# Side-chain preferences at the interface of a minibinder and a uracil-DNA glycosylase

The target was the type-4 uracil-DNA glycosylase from Candidatus Saccharibacteria.

Target sequence: MDEAARLEVLAAEIVAGDICHDLALQATQLVMGDGRADADIVFIGEAPGKNEDLQGKPFVGAAGTFLDEMLAAAQLRRQDVYITNIVKYRPPNNRDPLPEEKRAFWPYLMRQLQIIQPKVVITLGRHSGMAFIPDLAISRDHGNPRWAQFNGLKFLVIPLYHPAAALYNGALRQTLIDDFVRAAQLAAQASA

Starting minibinder sequence: MIKRVLVRFFDGSQERREIEIPSNDAVTEKMKEVFPKKFPDIQTVYDLEEGSILPLGYEFENQ

All structures and effects on binding described here were computed, and only experiments could confirm them.

## The binder's first hairpin and third strand

The first variant, F10Q, replaced a binder loop phenylalanine that lay against target Lys102, Arg103 and Trp106. It scored far below the starting design and could not be placed reliably on the target. Glutamine probably could not match the broad nonpolar face that the ring offered to the tryptophan and the aliphatic stems of the basic residues.

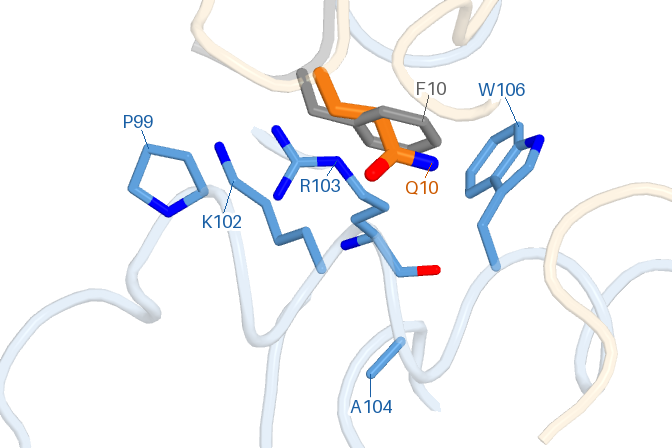
F10Q laid onto the earlier pose, with the old side chain gray, the new one orange and target residues, including Lys102, Arg103 and Trp106, blue. The close-ups each come from a single predicted structure, whose polar contacts are dashed; the text goes by what most predictions agree on, which may be fewer bonds.

In the same loop, D11I changed an aspartate that touched target Pro99. The modelled interface deteriorated sharply, leaving the binder's position uncertain. Aspartate often suits tight turns, and a branched hydrophobic residue may have disturbed this one.

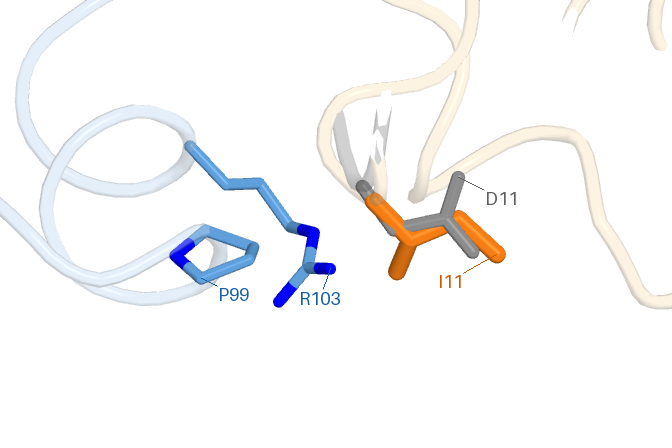
D11I beside target Pro99 and Arg103.

On the first strand, R8L removed an arginine that hydrogen-bonded to the backbone of target Met130 and rested against Met130 and Pro134. This variant scored far below the starting design. No dependable complex emerged, plausibly because leucine lacks both the reach and the hydrogen-bond donors to engage that backbone.

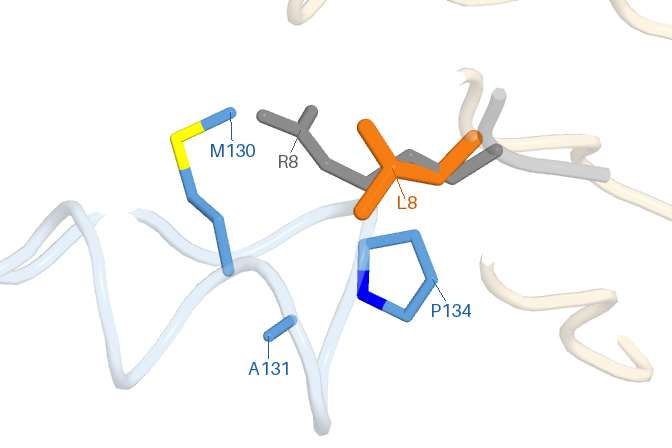
R8L with target Met130, Ala131 and Pro134.

T44W altered a third-strand threonine that formed a hydrogen bond to the backbone of target Ala131 and contacted Phe132 and Pro134. The result was a large deterioration, with no well-defined binding mode. Tryptophan removed the hydroxyl and was probably too bulky to sit so near the target's main chain.

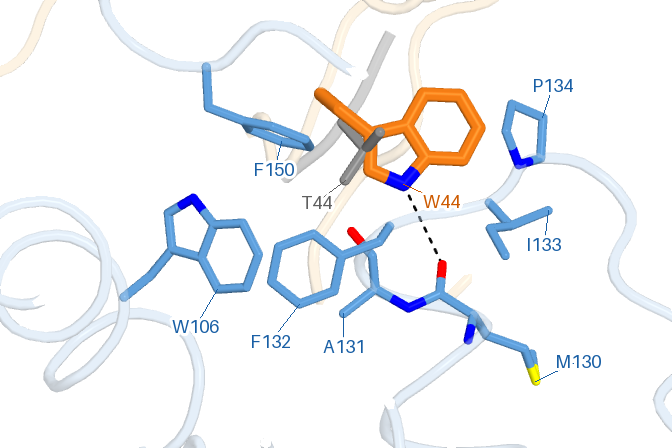
T44W among target residues including Trp106, Ala131, Phe132 and Pro134.

Binder Gln14, on the second strand, lay against target Pro134 and became arginine in Q14R. The variant scored far below the starting design, and its placement was too uncertain to assign contacts. A longer, charged side chain may have been hard to accommodate near binder Arg8, which touched the same proline.

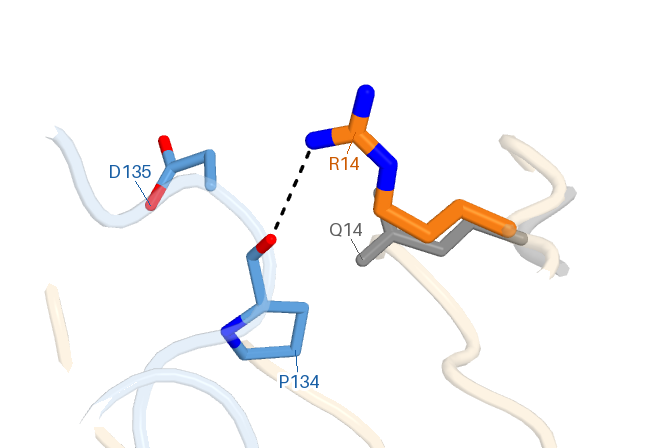
Q14R near target Pro134 and Asp135.

F10G removed the binder side chain that covered target Lys102, Arg103 and Trp106. The modelled interface deteriorated severely and no convincing arrangement was found, so the starting sequence remained the working design. Together with F10Q, this suggested that loss of the ring mattered, although glycine may also have loosened the loop.

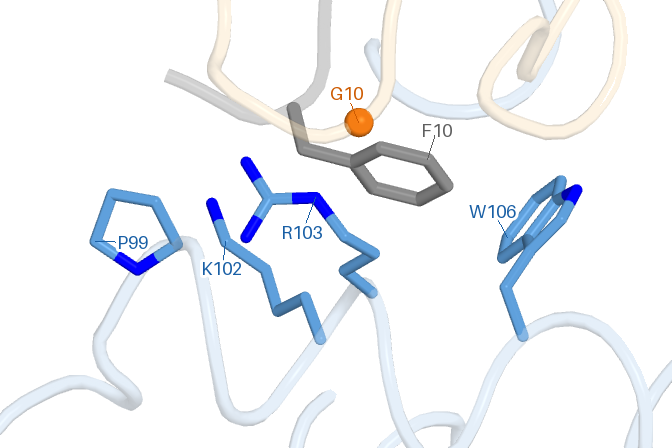
F10G laid onto the earlier pose, with target Pro99, Lys102, Arg103 and Trp106.

## The binder's loops

P40G replaced a loop proline whose backbone hydrogen-bonded to target Arg103. The modelled interface improved, and the change entered the working design. Binder Gly40 only grazed Arg103, but the backbone of binder Phe10 gained a hydrogen bond to target Lys102. Glycine's flexibility may have let the neighboring loops settle more favorably against this target helix.

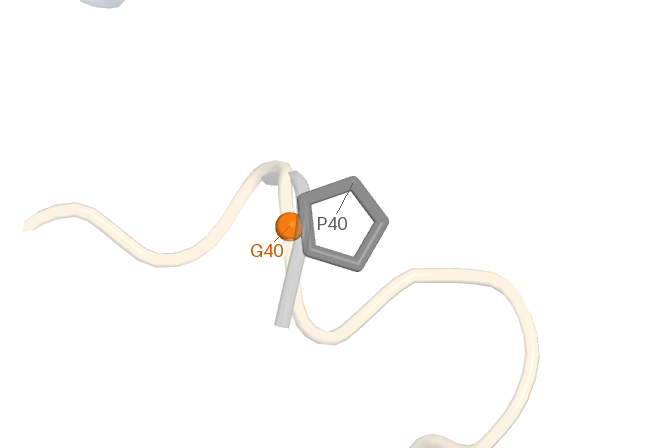
P40G, with no target residue close enough to be drawn.

D11E added one methylene to the binder aspartate that touched target Pro99. It scored below the working design and was set aside. Glu11 kept the proline contact and binder Phe60 reached target Pro107, but the backbones of binder Phe10 and Gln43 lost their hydrogen bonds to target Lys102 and Trp106, respectively. As with D11I, the loop appeared to prefer aspartate's particular geometry, since keeping the charge was not enough.

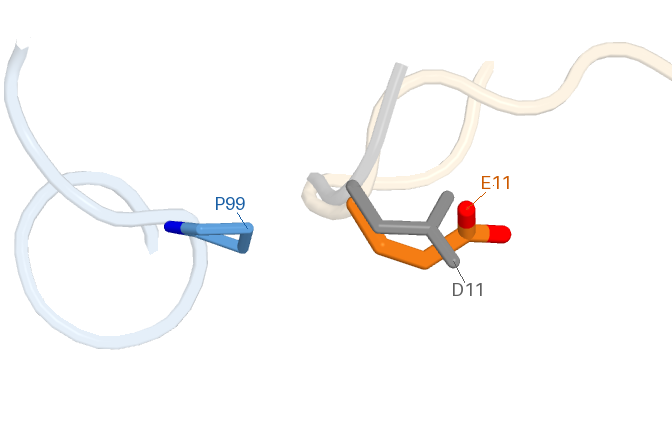
D11E next to target Pro99.

L56F placed an aromatic ring at a loop position where leucine had no consistent contact with the target. The variant scored about level with the working design and was not adopted. Phe56 merely brushed target Phe150, probably burying too little surface to matter.

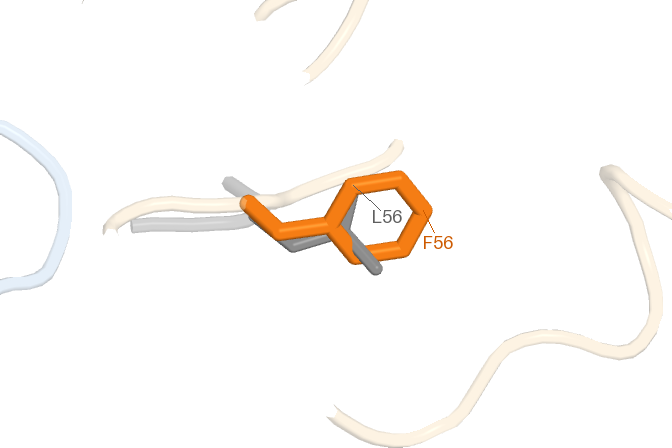
L56F, with no target residue within drawing range.

Binder Asp41 formed a salt bridge with target Arg103, and D41L exchanged it for a nonpolar residue of similar shape. The modelled interface deteriorated greatly, and the binder had no reliable orientation. The likeliest cause was loss of the charge pair, which leucine cannot form.

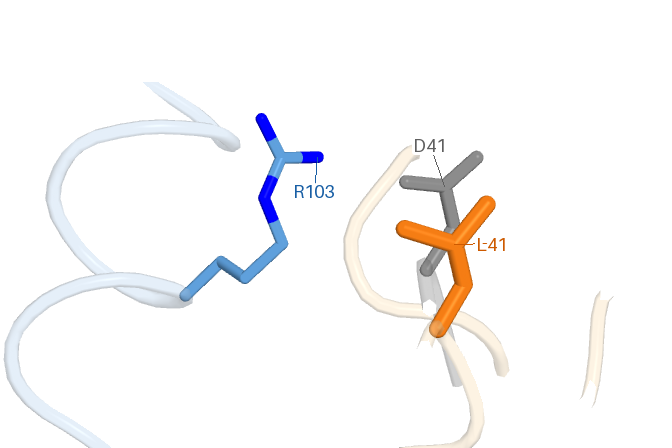
D41L beside target Arg103.

F60W enlarged a loop residue that had no persistent target contact in the working design. The modelled interface was essentially unchanged, and phenylalanine was retained. Trp60 likewise found no regular partner, which may explain the indifference, although binder Ile53 gained a contact with target Phe150.

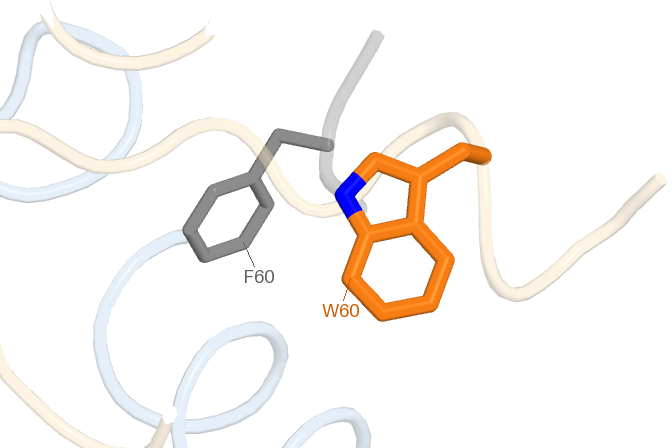
F60W, with the old binder laid onto the new pose and no target residue near enough to show.

## The strands facing target Pro134

L6V shortened a first-strand leucine that touched target Pro134 and Asp135. This variant scored below the working design and was dropped. Val6 reached only the proline, while binder Leu48 picked up target Asp135 and binder Phe60 met target Pro107. Those additions apparently did not compensate for the shorter reach of valine.

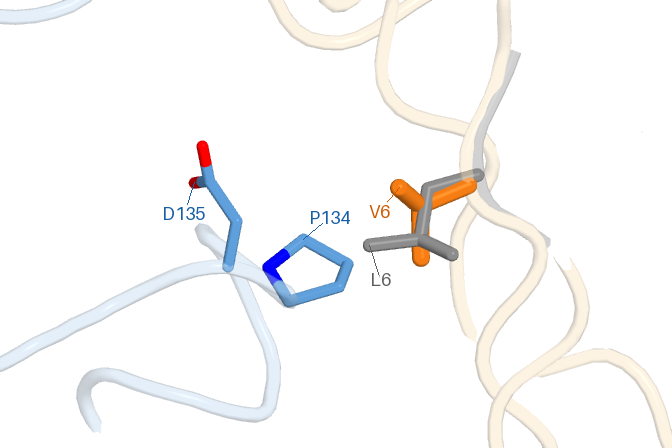
L6V with target Pro134 and Asp135.

Q14L replaced the binder glutamine that, in the working design, both rested on target Pro134 and hydrogen-bonded to its backbone. The modelled interface deteriorated, so glutamine stayed. Leu14 scarcely reached the proline, binder Phe10 lost its backbone hydrogen bond to target Lys102, and binder Tyr46 lost contact with target Asp135. Read alongside Q14R, the result suggested a preference for a neutral, polar side chain of moderate length.

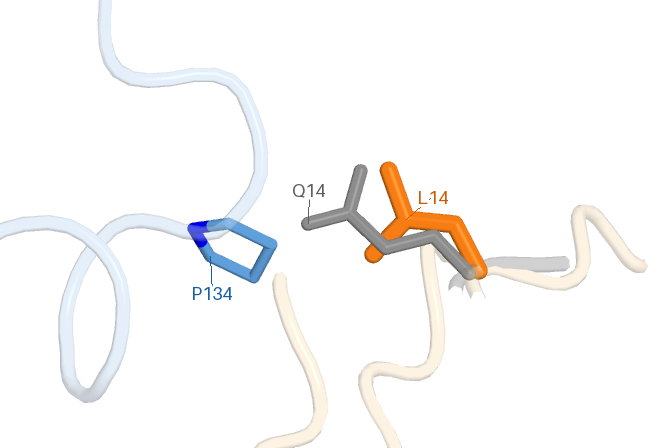
Q14L near target Pro134.

## The fourth strand and its adjoining loop

G51K introduced lysine on the fourth strand, where glycine made only glancing contact with target Arg146 and Trp147. The variant scored above the working design and replaced it. Lys51 touched the same residues just as lightly, while binder Phe60 gained a contact with target Pro107. That contact had also appeared in poorer variants, so the contacts did not explain the gain. One possibility is that lysine, which favors strands more than glycine does, steadied the binder's edge.

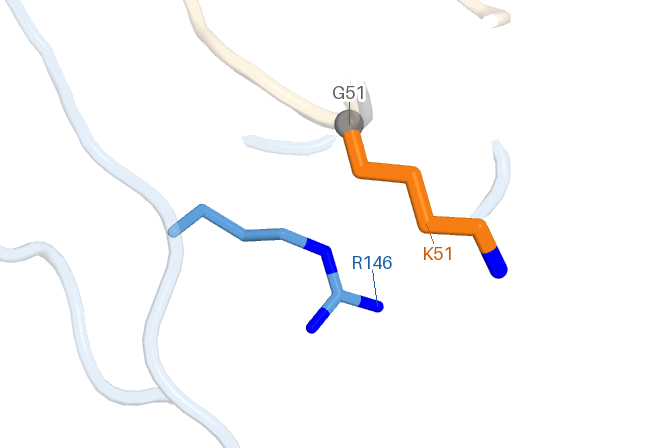
G51K beside target Arg146.

I53R changed a binder isoleucine that nestled against target Phe132, Ala148 and Val157 while its backbone paired with those of Trp147 and Gln149. The modelled interface deteriorated drastically, with no trustworthy placement of the binder. Putting a charge into this hydrophobic patch probably disrupted the strand pairing as well.

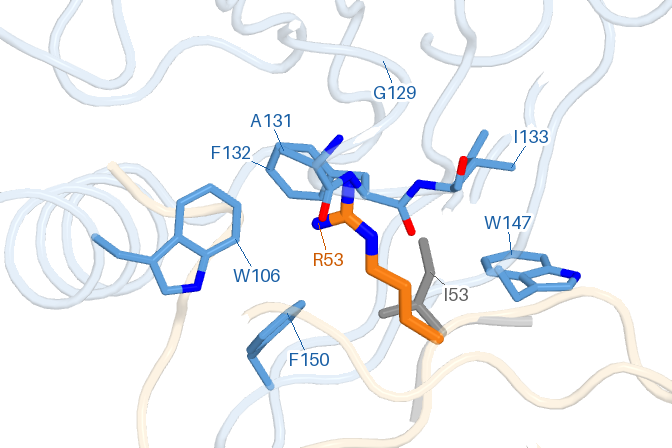
I53R laid onto the earlier pose, with target residues including Phe132, Trp147 and Phe150.

In the following loop, G57E gave an acidic side chain to a glycine that lacked any stable target contact. It scored about the same as the working design and was not carried forward. Glu57 only skimmed target Asn151 and presumably remained mostly in solvent.

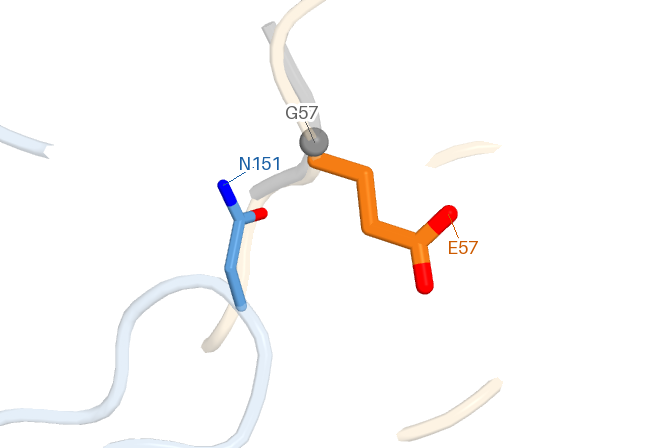
G57E near target Asn151.

I53K substituted lysine for the binder isoleucine that contacted target Phe132, Ala148 and Val157 and made main-chain hydrogen bonds to Trp147 and Gln149. The variant scored far below the working design, and no credible complex was obtained. As with arginine, a long aliphatic stem seemed unable to offset the cost of bringing a charge into a nonpolar site.

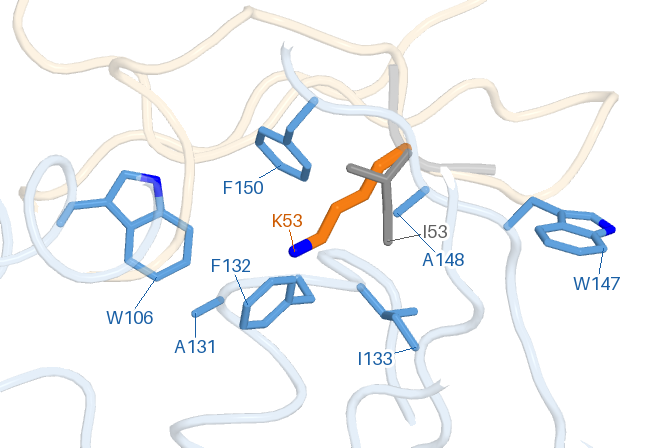
I53K laid onto the earlier pose, with target residues including Phe132, Trp147 and Ala148.

## The interface as a whole

The best design was P40G+G51K, which scored far above the starting design and had a confidently predicted interface.

Final sequence: MIKRVLVRFFDGSQERREIEIPSNDAVTEKMKEVFPKKFGDIQTVYDLEEKSILPLGYEFENQ

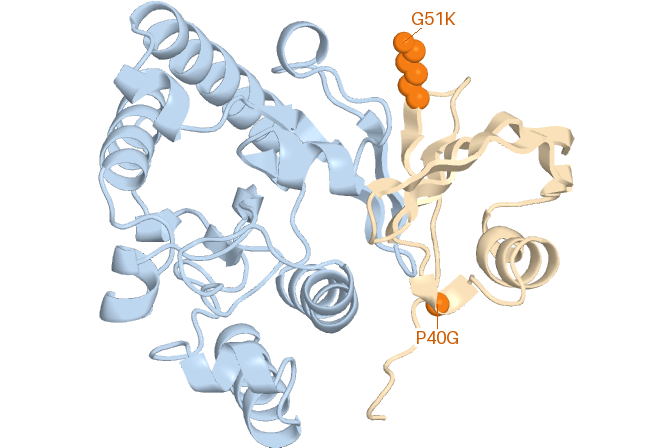
The final complex, with the target pale blue, the binder pale orange and the P40G+G51K changes as orange spheres.

The predictions favored a binder that engaged the target's helix around Arg103, the backbone around Pro134 and the strand around Ala148. At the helix, they favored an aromatic ring at binder position 10, a short aspartate at 11 and an acidic partner for target Arg103 at 41. Around target Pro134, the preferred binder residues were Arg8 and the compact Thr44, both hydrogen-bonded to the target's backbone, supported by the neutral amide of Gln14 and the full length of Leu6. At the strand, binder Ile53 combined backbone pairing with a hydrophobic side chain. Binder Tyr46 and Tyr58 also hydrogen-bonded to target Arg146 and Trp106, respectively, but were never varied.

The modelled gains came from the margins of the interface, with glycine at binder position 40 and lysine at 51, possibly through effects on backbone conformation. Larger side chains at 56, 57 and 60 made little difference. On these predictions, a binder should avoid positive charge at 53 or 14, bulk at 44, a shorter side chain at 6, loss of the ring at 10, and hydrophobic replacements for the polar residues at 8, 11, 14 and 41.